# Designing a minibinder against ThiS

The site on ThiS, a thiamine biosynthesis protein from Myxococcota, posed a problem of mixed chemistry. Its strands and loops set nonpolar side chains beside polar and charged groups, so a binder had to cover greasy surface while compensating any polar atoms it took out of water. The structures and binding effects described here, however plausible, were computed rather than measured.

Target sequence: MGLRLACRPLKPIDARRAREYAKHAMPSVHLTRHLYTFFPHLEGQHLIVEASTAGEVVAALEKLAPGIGFYICDERGRLRTHVNIFVGKQMIRDRKGLTDAVAADDEVHILQALSGG

Starting binder, 74 residues: DKKKRKNMEDYFEDMVEFVQSMKKKSGKGDKKDLAKMFRELYKSFLEYFGPNKEYEKIIKEYDKRKEKLLKELQ

Folding the sequences together gives this model.
């Protein structure tokens, strides 16, 4: 009857957390007003994309609004110096490869504060 | 020049607007997170504009505005 370690709430946590993670991997995406100047069709929409990294979010946005990727990343795919991305309350750390993870139900904020250039 | 100063002001105002919108969503319990978000954004602002000695005086004025906002977030 070995019970102290075997009785940790791993099983309820595992089942519940696995169910939560098995939900749709569909982060929502929020843009600053400056991007709506160039892509007015996006304003007022609830943007939800299928993506698991910051880079996949940008790629999904490009499919929705061709040309928007240029305002977010440079020609080499690196985040422009005046653009910032938050996954929830965390600023992404990999501006060059955009490998930061994005989970299901995350809110991704893309702040482009300057005209593209 | 005027264009660059407008760009600085637009950048800073977007930072403030973002943090204020997150404050509305988060309620009262997330003051440390909001301050951290704003500090990280302000660091990006300085990295984008800060290498230019011509803006040294203007940057000092933005430093004051940053500190005022941080106090308001607490």
């Amino acid at each position: 009857m070995g019970l102290r370690l075997a009785c940790r709430p791993l099983k309820p946590i595992d089942a519940r957390r696995a169910r939560e993670y098995a939900k749709h991997a569909m982060p929502s995406v929020h843009l600053t007003r400056h991007l709506y100047t160039f892509f007015p069709h996006l304003e007022g929409q609830h943007l939800i994309v299928e993506a698991s990294t910051a880079g996949e979010v940008v790629a999904a946005l490009e499919k929705l609004a061709p040309g928007i990727g240029f305002y977010i990343c440079d020609e080499r795919g690196r985040l422009r110096t005046h653009v910032n991305i938050f996954v929830g309350k965390q600023m992404i750390r990999d501006r060059k490869g955009l490998t930061d993870a994005v989970a299901a139900d995350d809110e991704v904020h893309i702040l482009q504060a300057l005209s593209g250039g | 020049d005027k264009k660059k100063r407008k760009n600085m002001e637009d950048y800073f105002e977007d930072m403030v607007e973002f943090v204020q919108s997150m404050k509305k969503k988060s309620g009262k319990g997330d003051k440390k997170d909001l301050a951290k978000m704003f500090r990280e954004l302000y660091k990006s602002f300085l990295e984008y504009f800060g290498p230019n000695k011509e803006y040294e005086k203007i940057i000092k004025e933005y430093d004051k505005r940053k500190e005022k906002l941080l106090k308001e977030l607490q």

The binder initially met the target with two helices. From helix 1, Phe18 lay against the target's Phe86, His109 and Leu111, while from helix 2, Met37 and Leu41 also touched Phe86. Hydrogen bonds and salt bridges formed nearby. Each mutant was built on the best design so far, called the current lead, and compared with it.

1. D33W was predicted to bind far worse than the starting design. Asp33, in binder helix 2, had formed a salt bridge with the target's Lys89. Tryptophan removed the charge and added a bulky ring, either of which may have hurt, but the mutant could not be placed reliably enough to tell.

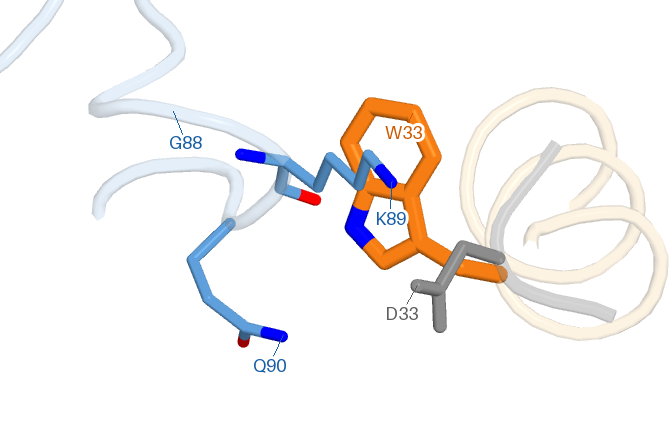
D33W laid onto the earlier pose, with the old side chain gray, the new one orange and target residues Gly88, Lys89 and Gln90 blue. Dashes in these pictures mark polar contacts in a single prediction; the text counts only contacts that most of the models share.

2. Y11L, K25R and E40M together lowered predicted affinity. The binder's Tyr11 had hydrogen-bonded to target Asn84, Lys25 had paired with target Glu107, and Glu40 had rested on target Met91. Leucine could not supply the tyrosine's hydrogen bond, but with no trustworthy structure, the loss could not be assigned to one replacement.

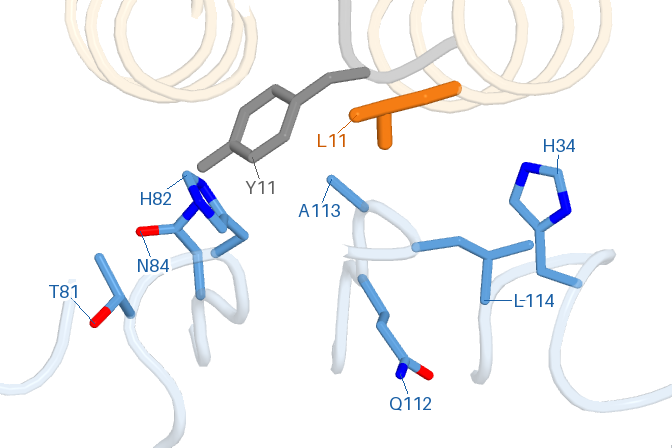
Y11L near target residues His82, Asn84 and Ala113.

3. With D14E, the modelled interaction got stronger, and this mutant became the current lead. Asp14, in binder helix 1, had hydrogen-bonded to target His34. Glu14 bonded to target Thr32 instead and lay against both Thr32 and Leu111. Since the charge was unchanged, the gain probably came from the reach of one extra methylene group.

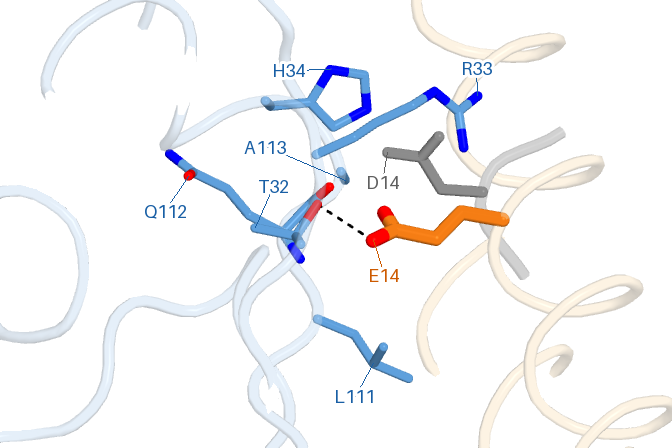
D14E with target residues Thr32, His34 and Leu111.

4. The mutant carrying Y11H, E14P and S44L underperformed in silico. The binder lost its hydrogen bonds from Tyr11 and Ser44 to target Asn84, and from Glu14 to target Thr32. His11 now touched the target's His82 and Ala113, Pro14 its His34, and Leu44 its Met91. Proline, which lacks a backbone amide hydrogen, may also have disturbed helix 1.

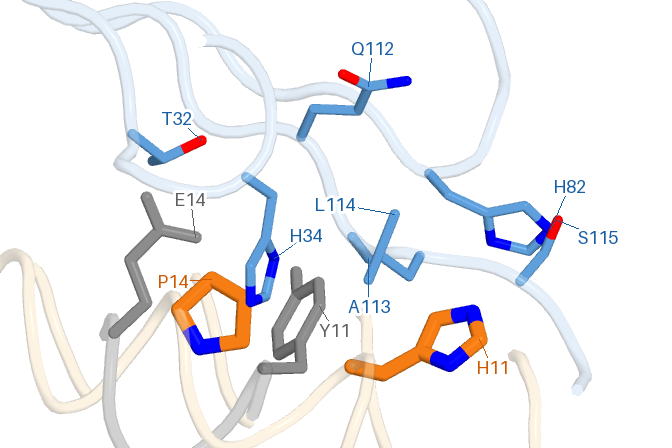
E14P and Y11H beside target residues Thr32, His34, His82 and Ala113.

5. E14Y alone was less likely to bind, by the model. Tyr14 only grazed target His34, giving up the glutamate's contacts with target Thr32 and Leu111. Greater length was evidently insufficient, perhaps because a rigid ring could not follow the path of the flexible glutamate.

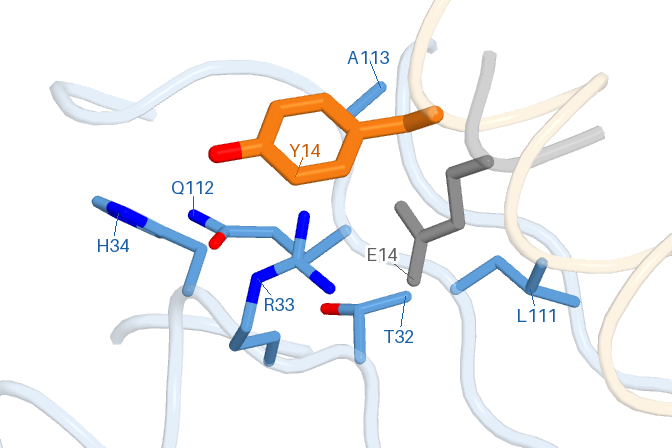
E14Y with target residues Thr32, His34 and Leu111.

6. For E17Q, F18A and D30S, predicted affinity was far lower. The binder's Glu17 and Asp30 had formed salt bridges with target Arg33 and Lys89, respectively, and Phe18 had covered target Phe86, His109 and Leu111. Removing that ring plausibly left a hollow, but the charges were lost at the same time, and no dependable arrangement of the complex emerged.

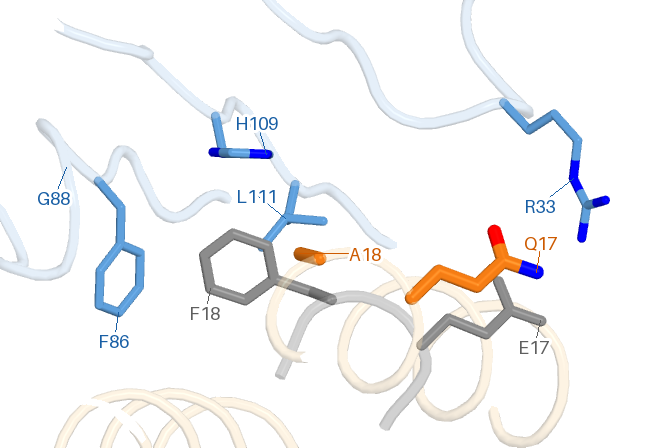
F18A and E17Q near target residues Arg33, Phe86, His109 and Leu111.

7. E40L weakened the modelled interaction. Leu40, in binder helix 2, touched target Met91 as glutamate had. Elsewhere, binder Leu41 lost contact with Met91, while Glu14 left target Leu111 and gained a salt bridge to target Arg33. A greasier partner for methionine thus brought no benefit, possibly because it unsettled neighbouring packing.

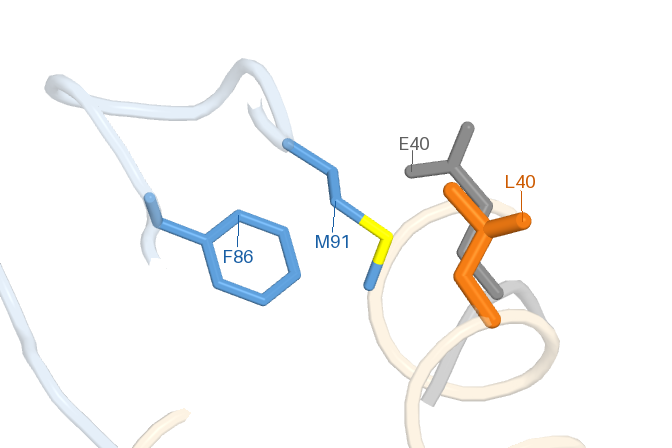
E40L beside target residues Phe86 and Met91.

8. L41I with Y48S was predicted to bind much worse. In binder helix 2, Ile41 kept the target's Phe86 and Leu111 but lost Asn84 and Met91. Tyr48 had leaned on target His82 and Leu114, whereas Ser48 merely brushed His82 and Ala113. Both replacements thinned the packing, and either could have been responsible.

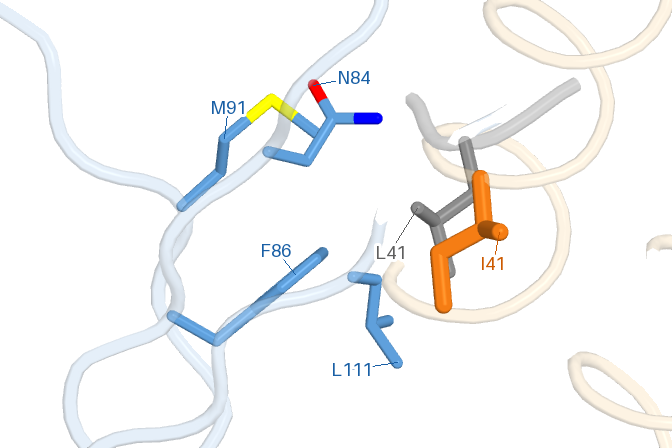
L41I among target residues Asn84, Phe86, Met91 and Leu111.

9. M15A, S44M and Y48T together outperformed the current lead in silico and were carried forward. The binder shifted, and Met44 traded serine's hydrogen bond to target Asn84 for packing along His82, Val83 and Asn84. Thr48 met target Ala113 and Ser115 in place of His82 and Leu114, while Ala15 scarcely reached target Leu111. The binder's Asn7 and Glu14 gained hydrogen bonds to the target backbone at Leu114 and Arg33, respectively. These gains apparently outweighed the loss of Tyr11's bond to target Asn84 and some Leu41 packing, though no replacement was tested alone.

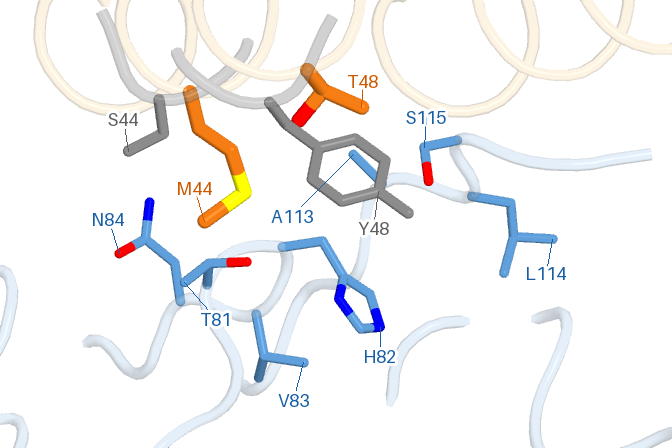
S44M and Y48T with target residues His82, Val83, Asn84, Ala113 and Ser115.

10. N7S and E14D made the modelled interaction far weaker. Both shortened helix 1 side chains that had reached the target backbone, Asn7 at Leu114 and Glu14 at Arg33. Lost reach would fit the result of mutant 3, but the binder's placement was too uncertain to confirm it.

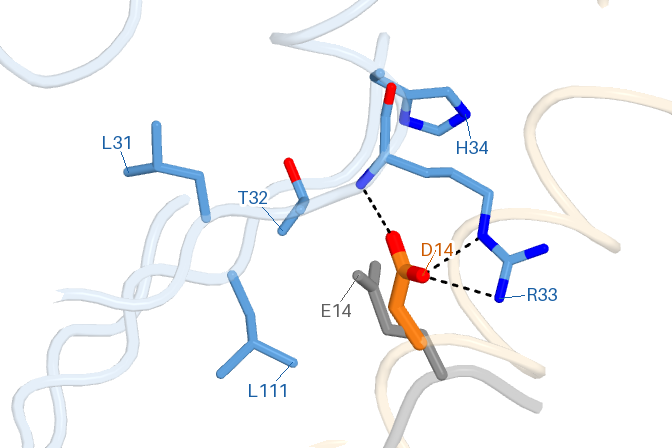
E14D near target residues Thr32, Arg33 and Leu111.

11. With E14Q, K25S and D30W, the design was much less likely to bind, by the model. The binder moved, and Gln14 touched target Leu111 and Ala113 without the hydrogen bonds to Thr32 and Arg33. Ser25 and Trp30 found no lasting partners, ending the salt bridges to target Glu107 and Lys89. A new bridge from binder Asp33 to Lys89 apparently could not compensate.

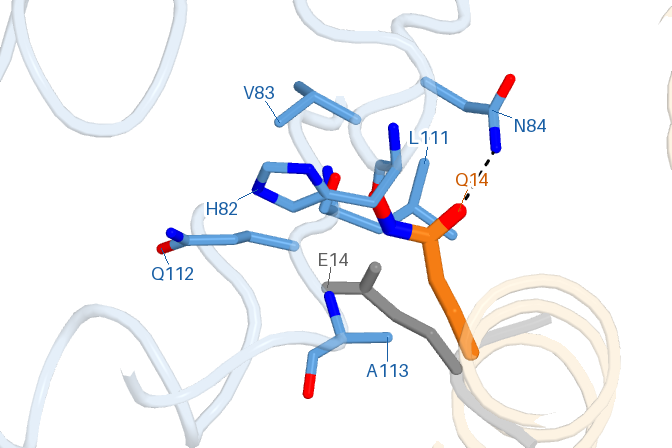
E14Q with target residues Leu111, Gln112 and Ala113, the old binder laid onto the new pose.

12. Predicted affinity was higher with E40Q and F49Y, and both joined the current lead. In binder helix 2, Gln40 stayed against target Met91. Tyr49 preserved phenylalanine's contacts with target Ala113 and Leu114 and added a hydrogen bond to the Leu114 backbone. Adding a hydroxyl without sacrificing ring packing was a plausible source of the gain, although removing the charge at position 40 may also have contributed.

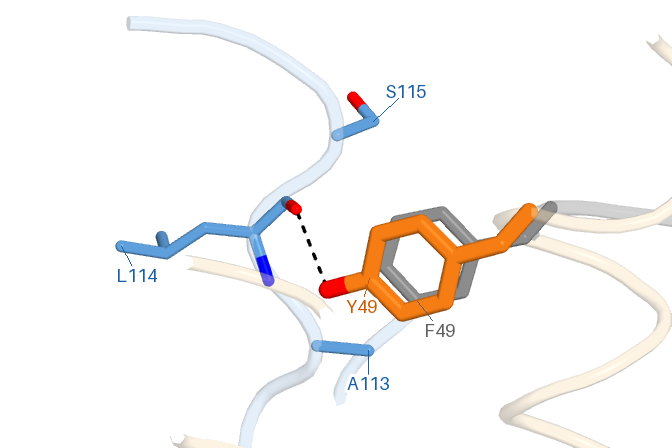
F49Y beside target residues Ala113, Leu114 and Ser115.

13. D33Y with M44R was predicted to bind worse. Binder Tyr33 still touched target Lys89, but Arg44 left methionine's place against target His82, Val83, Asn84 and Ala113 for Met91 and Arg95. The binder shifted, and its Asn7 and Tyr11 lost packing near the target's tail. Repulsion between the arginines may have added to the cost.

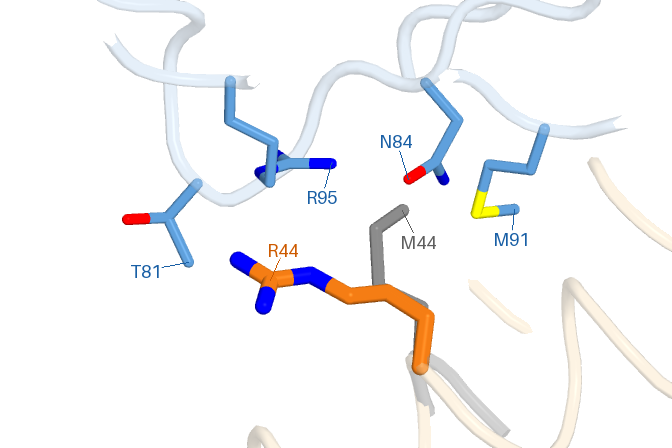
M44R with target residues Asn84, Met91 and Arg95, the old binder laid onto the new pose.

14. K4S left predicted affinity about the same and was not kept. Lys4, early in binder helix 1, had no persistent target contact, and Ser4 only skimmed target Gly116. The position seemed peripheral to the interface.

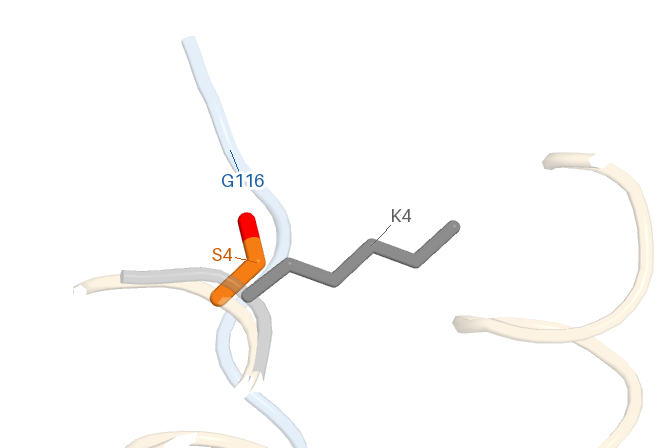
K4S near target residue Gly116.

15. F12A with L41N underperformed by a wide margin in silico. Binder Leu41 had nestled against target Phe86 and Leu111, whereas Asn41 held no stable contact, and the binder slid into a different position. Residue 12 engaged the target in neither form, though losing its ring could have affected the binder's own fold.

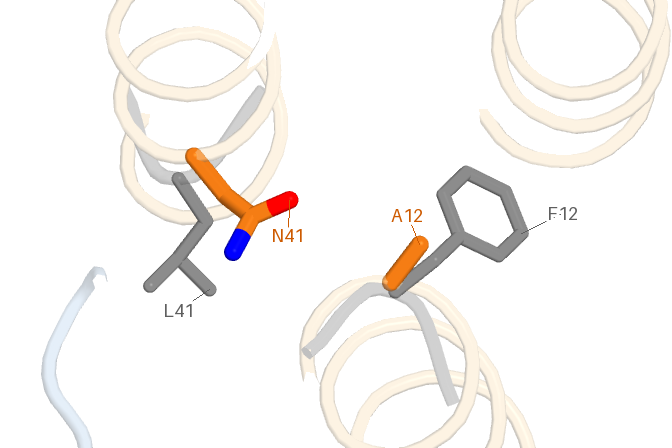
L41N and F12A, the old binder laid onto the new pose, with no target residue near enough to draw.

16. Pairing L41N with I58V also gave far lower predicted affinity. This time binder Asn41 hydrogen-bonded to target Asn84 and touched Phe86, but lost Leu111. Position 58, in helix 3, stayed out of the interface. The new bond seemed a poor exchange for leucine's nonpolar surface.

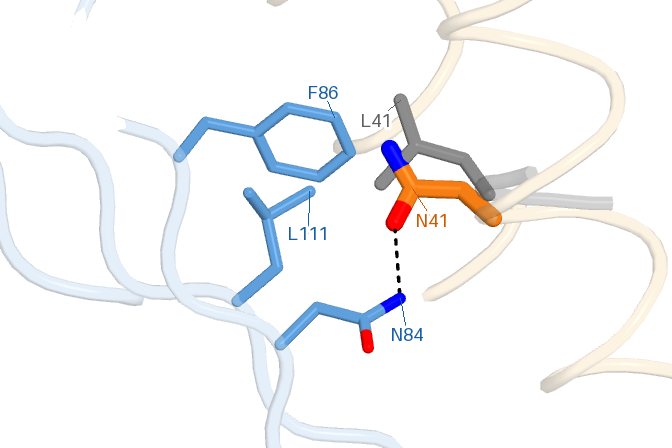
L41N with target residues Asn84, Phe86 and Leu111.

17. D1S with L41N was likewise predicted to bind far worse. The binder's first residue had no regular target partner before or after, and Asn41 lost hold of target Phe86 and Leu111. Although never isolated, L41N was the likely common cause across these three mutants, since each companion replacement lay outside the interface.

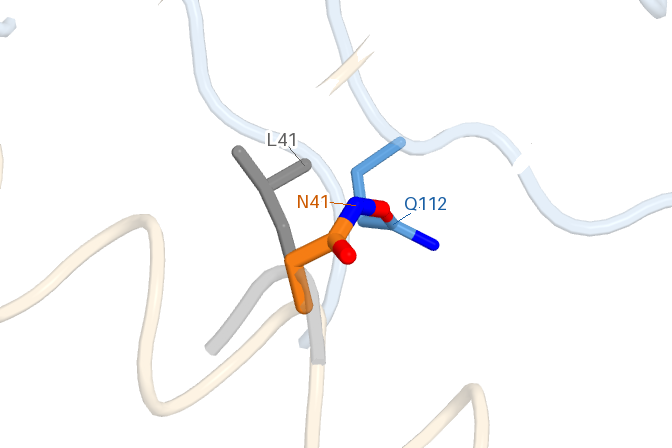
L41N with target residue Gln112, the old binder laid onto the new pose.

18. The modelled interaction got weaker with L34F and Q40A. In binder helix 2, Phe34 still met target Lys89 and Ala40 still met target Met91. However, Lys89 lost contact with binder Met22 and switched its salt bridge from Asp30 to Asp33. The larger ring may have displaced the lysine, or alanine may have covered Met91 less well.

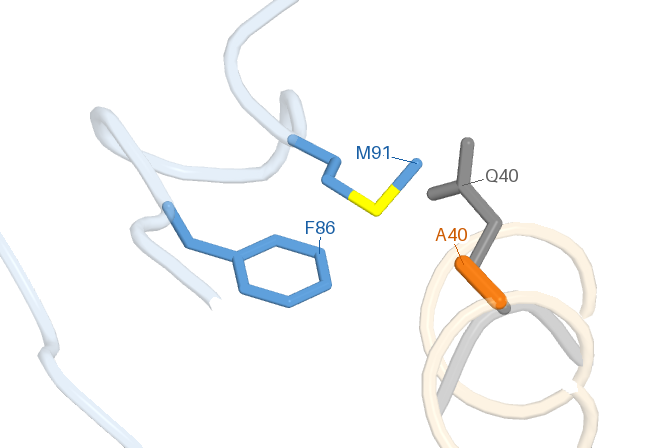
Q40A beside target residues Phe86 and Met91.

The best design overall was mutant 12, carrying D14E, M15A, E40Q, S44M, Y48T and F49Y. It was predicted to bind far better than the start, and its interface was modelled with confidence.

Final sequence: DKKKRKNMEDYFEEAVEFVQSMKKKSGKGDKKDLAKMFRQLYKMFLETYGPNKEYEKIIKEYDKRKEKLLKELQ

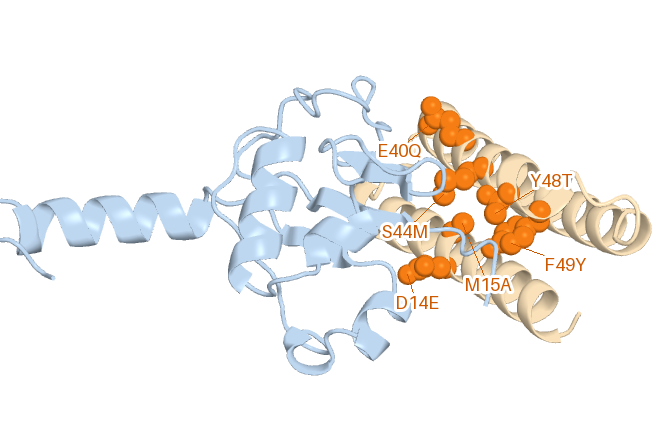
The whole final complex, with the target pale blue, the binder pale orange and side chains that differ from the start as orange spheres.

The predictions favored a nonpolar centre, with binder Phe18, Met37 and Leu41 covering the target patch around Phe86 and Leu111, and Met44 lying along target His82 to Asn84. Around it, they favored polar groups with enough reach. Binder Glu14, bonding to target Thr32 and the Arg33 backbone, had the clearest support. Thr48 and Tyr49 against the target's tail, and Gln40 against its Met91, were supported only in combinations. At the rim, the best design retained Lys25 opposite target Glu107, and Asp30 and Asp33 beside target Lys89.

Single replacements argued against tryptophan at binder position 33, tyrosine at 14 and leucine at 40. Combined replacements argued repeatedly against asparagine at 41 and, less directly, against shrinking Phe18, placing arginine at 44 or removing the rim's salt bridges.